# A nanobody against a DUF2513 protein from Apilactobacillus

Let's begin with an aspartate. It sits in a loop of our target, a DUF2513 domain-containing protein from Apilactobacillus, holding a negative charge beside a helical surface dotted with leucine and valine. We will follow a nanobody that covers both features, making each new design from the running best. Every structure and every effect on binding here is computed, and none is measured.

Here is the target: MKLNHECVRKCLLVLENNIGVANAVDSKKLINALDYDKDESFYALQKLSEGGFIVGGPTVLYPVGGAQKHYAPITDITWKGHEYLDAIRDDKIWKKAKSATSSLKSVSLSVMKDVASHFLTEYIKGNLM

And here is the starting nanobody: QVQLVESGGGLVQAGGSLRLSCAASRRTDLLDRMAWFRQAPGKEREFVAKIRWYSGSTTYGDSVKGRFTISRDNAEYLVYLQMDSLKPEDTAVYYCAARVINNLNLPEDYYNYWGQGTQVTVSS

Predicted complex (target, then binder):
């Protein structure tokens, strides 16, 4: 399944607004609240967790009898997750990151984070000049 | 706090057309969907149309289906209501509403931010 980076961004923005100290987000509630295909949202959160951007979230278990979806709570946005979120929160920077990667068949979270961080740094340098 | 500002209301003759606009600003990053409601004097508020922000999927109230069209401009955070074949019974204050996912416990189809409304008057 191809990663939907718009969905990833929305997941992080909603999580930031809903995760507090000592409380978690129900990952199934989050998937159901979003205006994206449920499998796209599941996959976005799964990759955020595997990439170390969030703690917890949905995964697939492989017990005897076949694959089973598991909806673990999301307990935190990691330092890496906050760095990415801070780079992509601004619509102008997000548009530039998408435009810069639009010709590629697929882009990893790590690549998109590096691209977005580059444009944020350039924006800051431009305002300091 | 999301702010919603309607515009485009006014006086129009029956059979005419009018286009309402609603501009959303501040904290629009959590915007999930937008809608139009209307309220005529002495009547309950009535659902007119809604649009899901990402997919663009639309739903209409039965009284306006086929005559009204909701659309949006994602880049500018604008939503429009094109009203064609207007009737005197369309006379109402039209409200823009937004569902913003600032709380995951929001009920389905709950709109937590509202504009102040714009008057539409359709004369015979």

Residues are numbered sequentially along each chain, with no antibody scheme. Our aspartate is the target's Asp35, and the binder's CDR2 loop meets it. CDR1 lies along the target's Lys10, Leu13, Val14 and Asn17, while CDR3 reaches over Val14 toward Leu30 and Ala33.

## The helical face and the aspartate loop

We start in CDR3. Given L104Y, we would expect greatly diminished binding. The binder's Leu104 nestles among the target's Val14, Asn18, Val25 and Leu30, a mostly nonpolar setting that suits a branched hydrocarbon. With tyrosine, no reliable arrangement of the complex emerges. Perhaps the rigid ring and its hydroxyl cannot be accommodated, so we keep leucine.

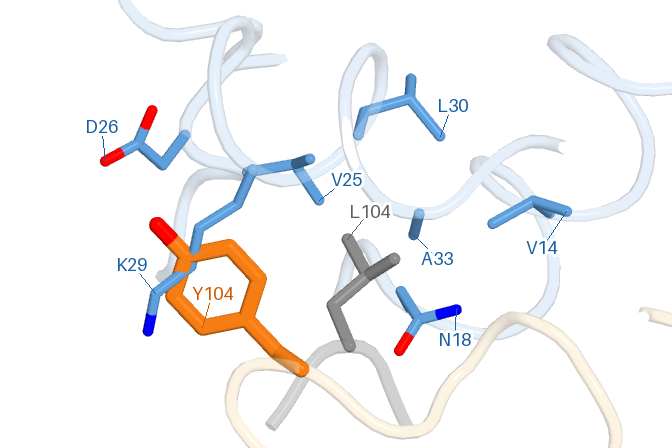
L104Y is laid onto the earlier pose near the target's Val14, Val25 and Leu30, with the old side chain gray, the new one orange and target residues blue. Throughout, dashed lines are the polar contacts of just the one model drawn; the discussion ignores those that don't recur across predictions.

Now to CDR2. As a result of Y54R, predicted affinity increases. The binder's Tyr54 rests against the target's Asp35 and Tyr36, hydrogen-bonding to Asn4 and, through its backbone, to Asp35. Arginine gives up Asn4, stays against both loop residues and bonds to the backbone of Asp35.

Elsewhere, the binder's Asp29 gains a salt bridge to the target's Arg9 but nears the like-charged Asp91, and the binder's Ile101 gains a backbone bond to Asn18 while leaving Ala33. The binder's Arg52 loses its salt bridge to Asp35, and its Leu31 a backbone bond to Lys10. With so much shifting, no single contact explains the gain. We carry Y54R forward.

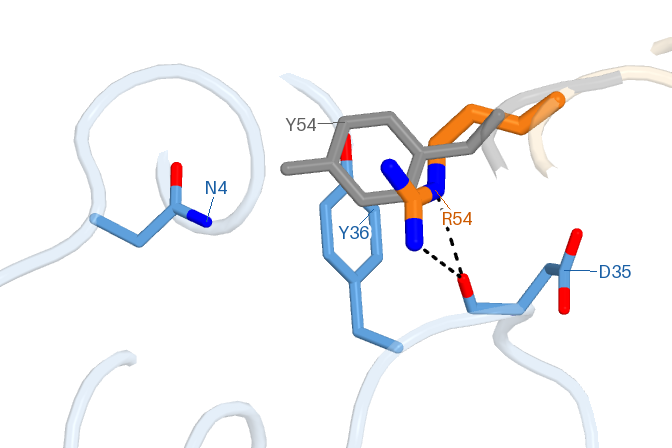
Y54R is shown with the target's Asn4, Asp35 and Tyr36.

## CDR3 around the target's Val14 and Asn18

Carrying N103H, the modelled complex appears far less stable than the running best. The binder's Asn103 uses its backbone to hydrogen-bond with the target's Asn18. Histidine could in principle do the same, yet this design finds no dependable pose. The ring may crowd its neighbours or disturb the loop's shape. Asparagine stays.

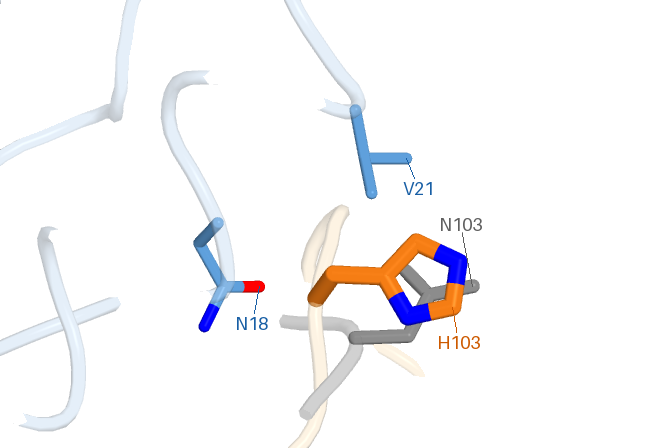
N103H is laid onto the earlier pose beside the target's Asn18 and Val21.

Bearing the I101L replacement, the binder is predicted to bind the target more strongly. Its Ile101 touches the target's Val14 and makes that backbone bond to Asn18. Leucine keeps both and also reaches Ala33. These side chains are isomers, but leucine branches one carbon farther from the backbone, which may let it span this nonpolar patch better. The gain comes even as the binder's Asp29 moves away from the target's Arg9, Leu13 and Asp91. I101L joins the running best.

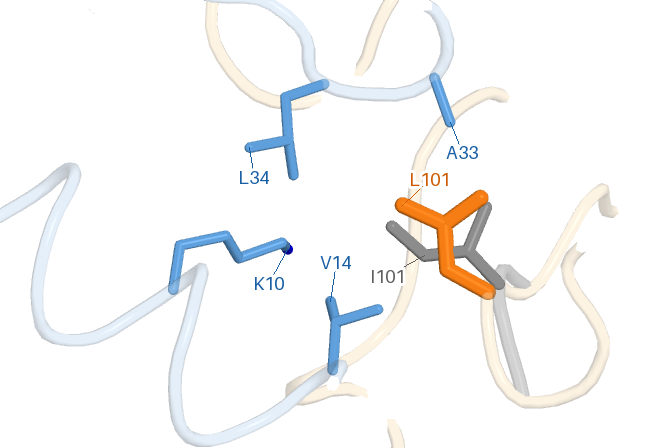
I101L is shown among the target's Lys10, Val14, Ala33 and Leu34.

L104N gives a much worse binder in the prediction. By now the binder's Leu104 lies against the target's Val14, Asn18 and Leu30, with a backbone bond to Asn18. Asparagine has a similar outline, but its amide wants hydrogen-bonding partners that valine and leucine side chains cannot supply. That may be why the complex cannot be placed with confidence, and we set the design aside.

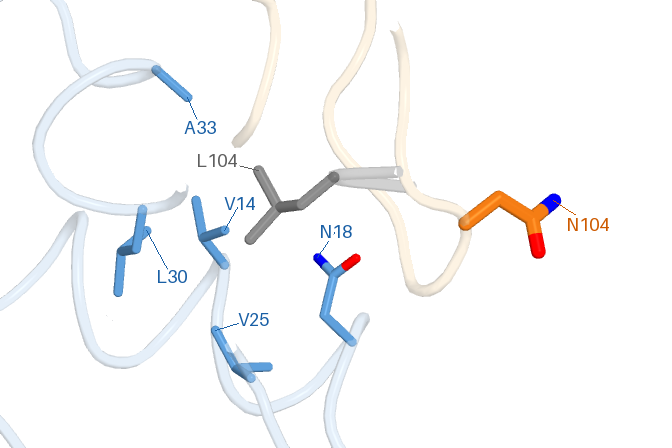
L104N is laid onto the earlier pose among the target's Val14, Asn18 and Leu30.

With L104Q, computed binding deteriorates sharply versus the running best. Glutamine offers the same amide on a longer arm, and again no trustworthy pose replaces leucine's contacts. Extra reach apparently does not make up for polarity here, so Leu104 remains.

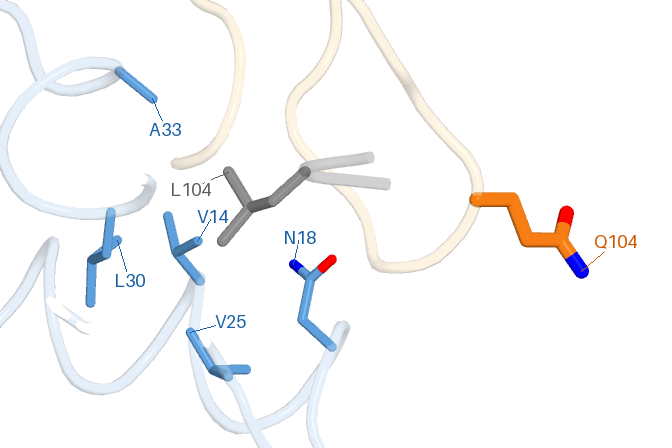
L104Q is laid onto the earlier pose among the target's Val14, Val25 and Leu30.

## CDR2 at Asp35, and CDR1 on the helix

Given R54I, we would expect essentially unaltered binding. Like the arginine, isoleucine leans on the target's Asp35 and Tyr36, and it bonds to Asp35 through its own backbone. The binder's Leu104 also picks up the target's Lys29. Notice that an uncharged side chain does about as well, so positive charge seems unnecessary at this position. With nothing gained, we keep arginine.

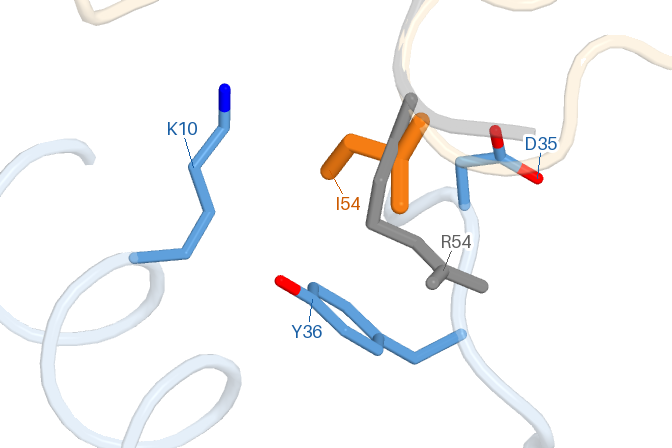
R54I is shown with the target's Lys10, Asp35 and Tyr36.

As a result of R54Y, which restores the original residue, predicted affinity decreases. Tyrosine makes the same kinds of contact with the target's Asp35 and Tyr36 as isoleucine does. The binder's Arg52 trades a bond to the backbone of Ala33 for a salt bridge with Asp35, and its Leu104 touches Lys29. These contacts hardly explain the drop, though an aromatic ring may fit the loop less comfortably than either of the other side chains. Arg54 stays.

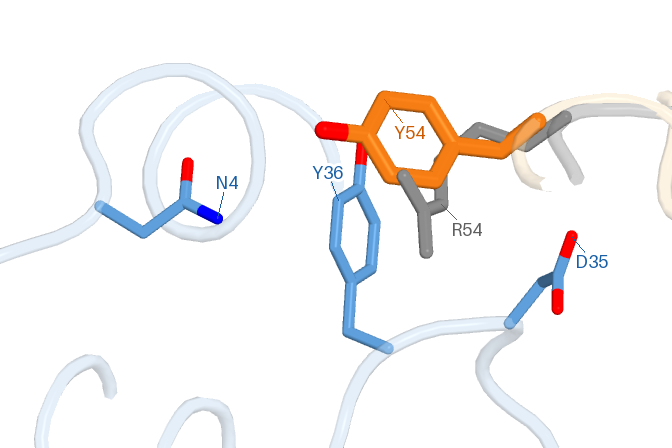
R54Y is shown with the target's Asn4, Asp35 and Tyr36.

Carrying L30V in CDR1 and S57R in CDR2, the modelled complex appears more stable than the running best. The binder's Val30 covers the target's Leu13, Val14 and Asn17, just as its leucine did. The binder's Ser57 has no lasting contact, whereas Arg57 forms a salt bridge with Asp35. Its Arg54 now bridges to Asp35 too, and its Asp29 settles against Leu13. It is tempting to credit the added charge, but the replacements arrive together and we cannot separate them. Both go forward.

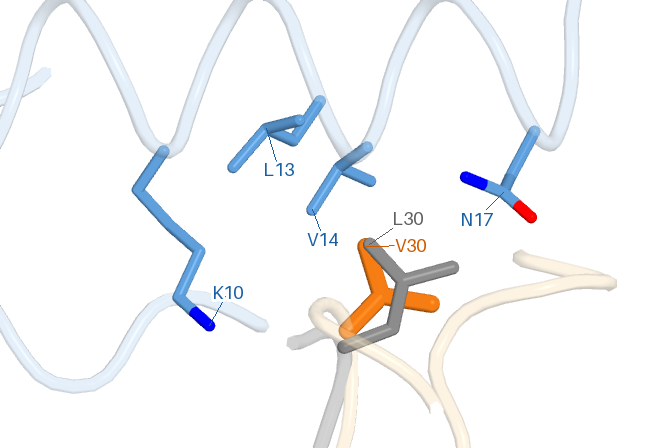
L30V is shown against the target's Lys10, Leu13, Val14 and Asn17.

## The patch at the target's Val14, Leu30 and Ala33

Bearing L101R, the binder is expected to bind far less strongly. Its Leu101 lies over the target's Val14 and Ala33, and with arginine there is no convincing docked structure. A long, charged side chain would probably have to shed water here without finding an acidic partner. We keep leucine.

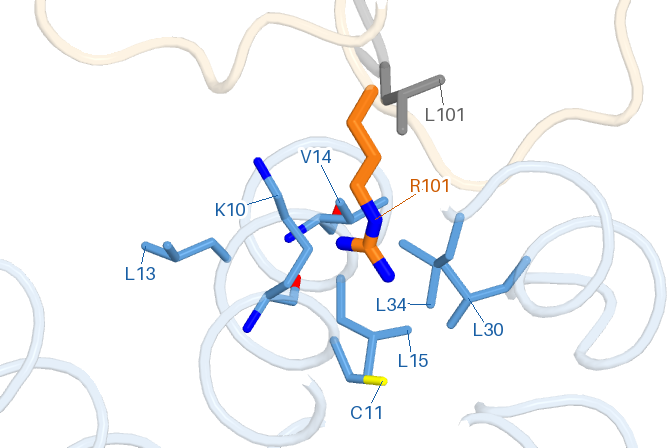
L101R is laid onto the earlier pose near the target's Lys10, Val14, Leu30 and Leu34.

R52N together with L101V makes a much worse binder, by prediction. In the running best, the binder's Arg52 lies against the target's Asp35, forms a salt bridge with it and bonds to the backbone of Ala33. Asparagine is shorter and neutral, while valine has less reach than Leu101 across Val14 and Ala33. The pose becomes uncertain, and either replacement, or both, could be responsible. Neither is kept.

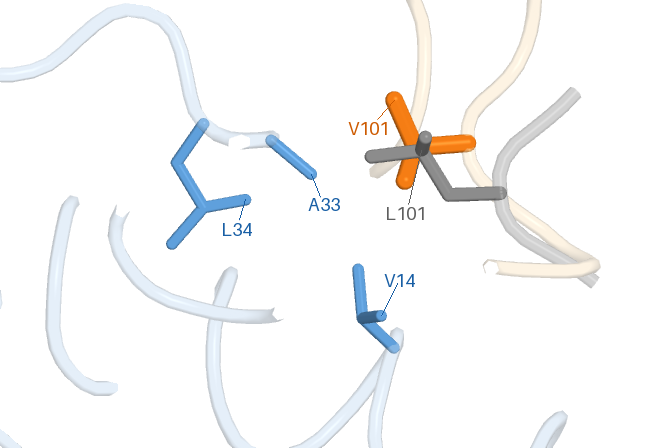
L101V is shown with the target's Val14, Ala33 and Leu34.

With L101I, computed binding falls well below the running best. This is striking, because isoleucine preserves the contacts with the target's Val14, Ala33 and Asn18. The differences lie elsewhere: the binder's Leu104 leaves Val14 and its Arg54 loses the salt bridge to Asp35, although its Leu31 regains a backbone bond to Lys10. Branching next to the backbone may nudge the whole binder out of position. Leucine is again preferred and stays.

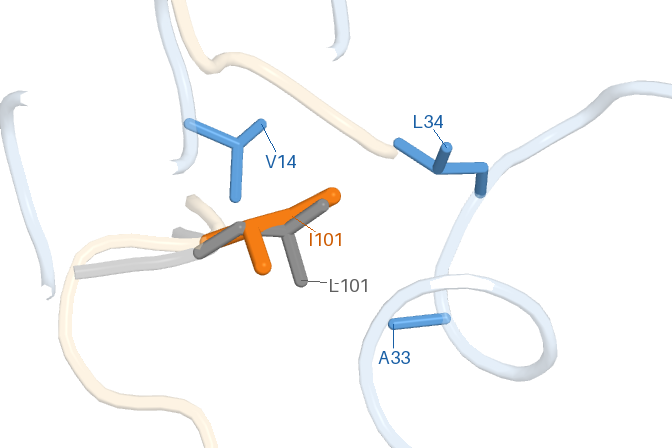
L101I is shown with the target's Val14, Ala33 and Leu34.

Given L104F, we would expect much weaker binding. Phenylalanine does find a pose, touching the target's Asn18, Val25, Lys29 and Leu30, but it loses leucine's contact with Val14 and the backbone bond to Asn18. The binder's Arg52 and Leu101 both let go of Ala33, and its Asp29 approaches the target's negative Asp91. Being hydrophobic is apparently not enough, since the side chain must also have a suitable shape. We retain Leu104.

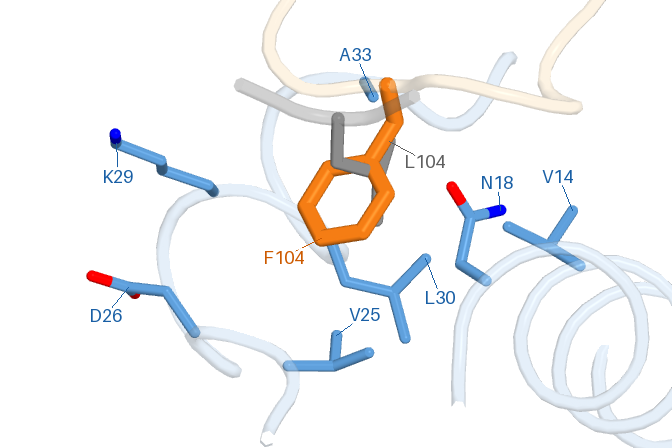
L104F is shown among the target's Val14, Asn18, Val25, Lys29 and Leu30.

## Around the target's Ala33 and Asp35

As a result of R52Y, predicted affinity roughly holds. The binder's Tyr52 still rests on the target's Asp35, but without arginine's salt bridge or its bond to the backbone of Ala33. The binder's Arg54 lies less closely against Asp35, its Leu101 leaves Ala33, and its Leu31 gains a backbone bond to Lys10. Why do the losses cost so little? Possibly Arg54 and Arg57 already supply enough positive charge. The running best keeps Arg52.

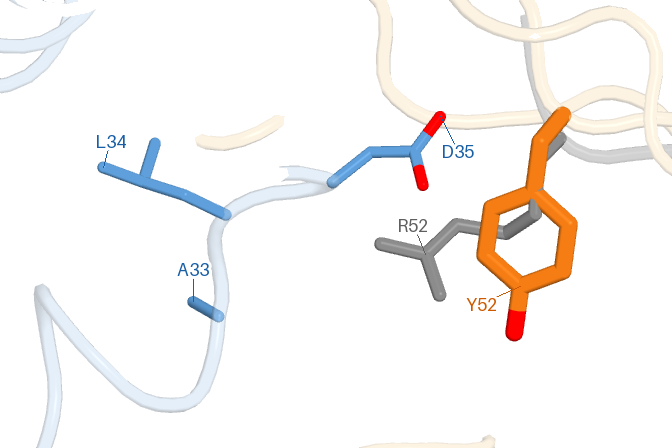
R52Y is shown with the target's Ala33, Leu34 and Asp35.

Carrying L101Y, the modelled complex appears much less stable than the running best. Tyrosine keeps leucine's contacts, adds the target's Leu34 and hydrogen-bonds to the backbone of Ala33. Yet, just as with isoleucine, the binder's Leu104 comes off Val14 and its Arg54 loses the salt bridge to Asp35. A richer local set of contacts seems to come at the expense of the wider fit, and we leave this design behind.

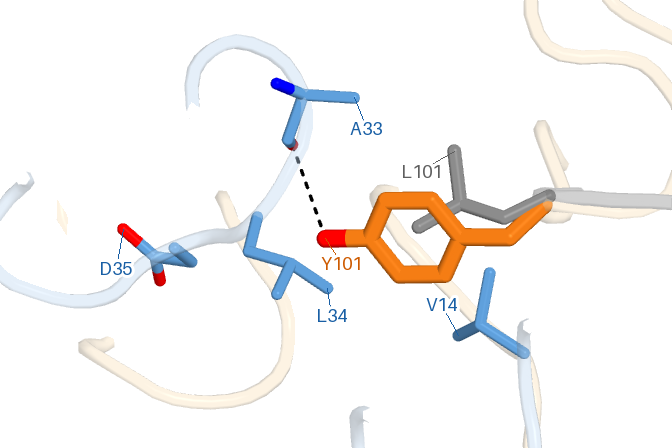
L101Y is shown with the target's Val14, Ala33, Leu34 and Asp35.

## CDR3 and CDR1 on the helical face

Bearing L104Y on the present background, the binder is predicted to bind far less strongly. Leucine's hold on the target's Val14, Asn18 and Leu30 once more gives way to an unresolved pose. The replacements adopted since the start have apparently made no room for the ring, so leucine stays.

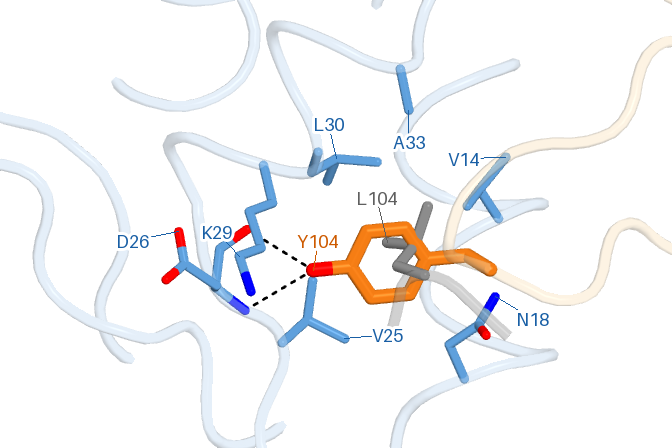
L104Y is laid onto the preceding best pose near the target's Val14, Asn18, Lys29 and Leu30.

L31V with D32N, both in CDR1, yields a much worse predicted binder. The binder's residue 31 only grazes the target's Lys10, whether it is leucine or valine. Its Asp32 just brushes Ala33 and Asp35, while Asn32 bonds to the backbone of Ala33. Removing a negative charge near Asp35 sounds helpful, but the binder's Arg52 loses its own bond to Ala33, its Arg54 loses the salt bridge, and its Asp29 nears the target's Asp91. These lightly touching residues may support the neighbouring loops, though we cannot say which replacement matters. Neither is adopted.

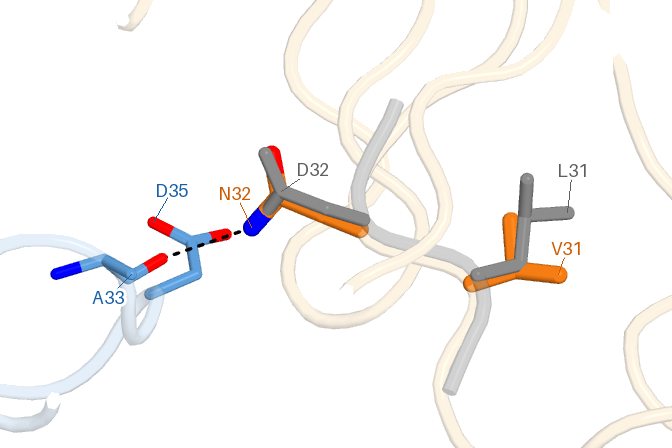
D32N and L31V are shown with the target's Ala33 and Asp35.

## The whole interface

The best design overall carries L30V, Y54R, S57R and I101L. Its interface is modelled with confidence, and its predicted binding is far better than that of the starting nanobody.

Here is its sequence: QVQLVESGGGLVQAGGSLRLSCAASRRTDVLDRMAWFRQAPGKEREFVAKIRWRSGRTTYGDSVKGRFTISRDNAEYLVYLQMDSLKPEDTAVYYCAARVLNNLNLPEDYYNYWGQGTQVTVSS

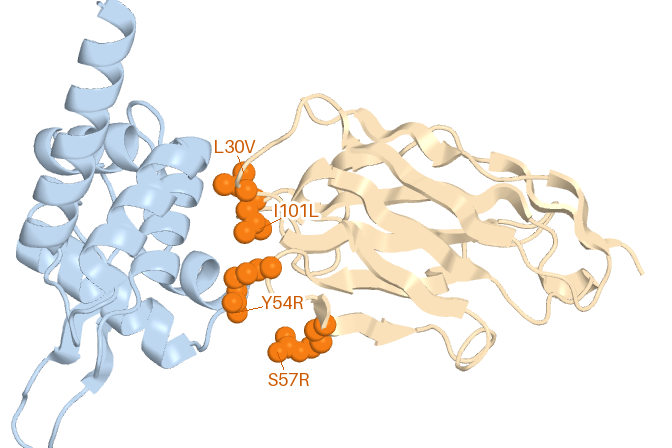
The final complex has the target in pale blue and the binder in pale orange, with side chains that differ from the start as orange spheres.

So what does this target want? On its helical face, the predictions favor leucine at binder positions 101 and 104, covering the target's Val14, Ala33 and Leu30, with backbone bonds from CDR3 to Asn18. They also favor asparagine over histidine at binder position 103. Alongside, the binder's Val30 covers Leu13, Val14 and Asn17, its Asp29 backbone bonds to Lys10, and its Asn105 bonds to Lys29.

Around the target's Asp35, the favored design offers Arg52, Arg54 and Arg57, with hydrogen bonds from Ser55. This side looks more forgiving, since tyrosine at 52 and isoleucine at 54 each do about as well where tested.

The predictions argue against aromatic or amide side chains at binder position 104, against isoleucine, arginine or tyrosine at 101, against tyrosine at 54, and against combining L31V with D32N or R52N with L101V. Above all, they favor a closely fitting pair of leucines on the helices, with a positively charged loop beside the aspartate.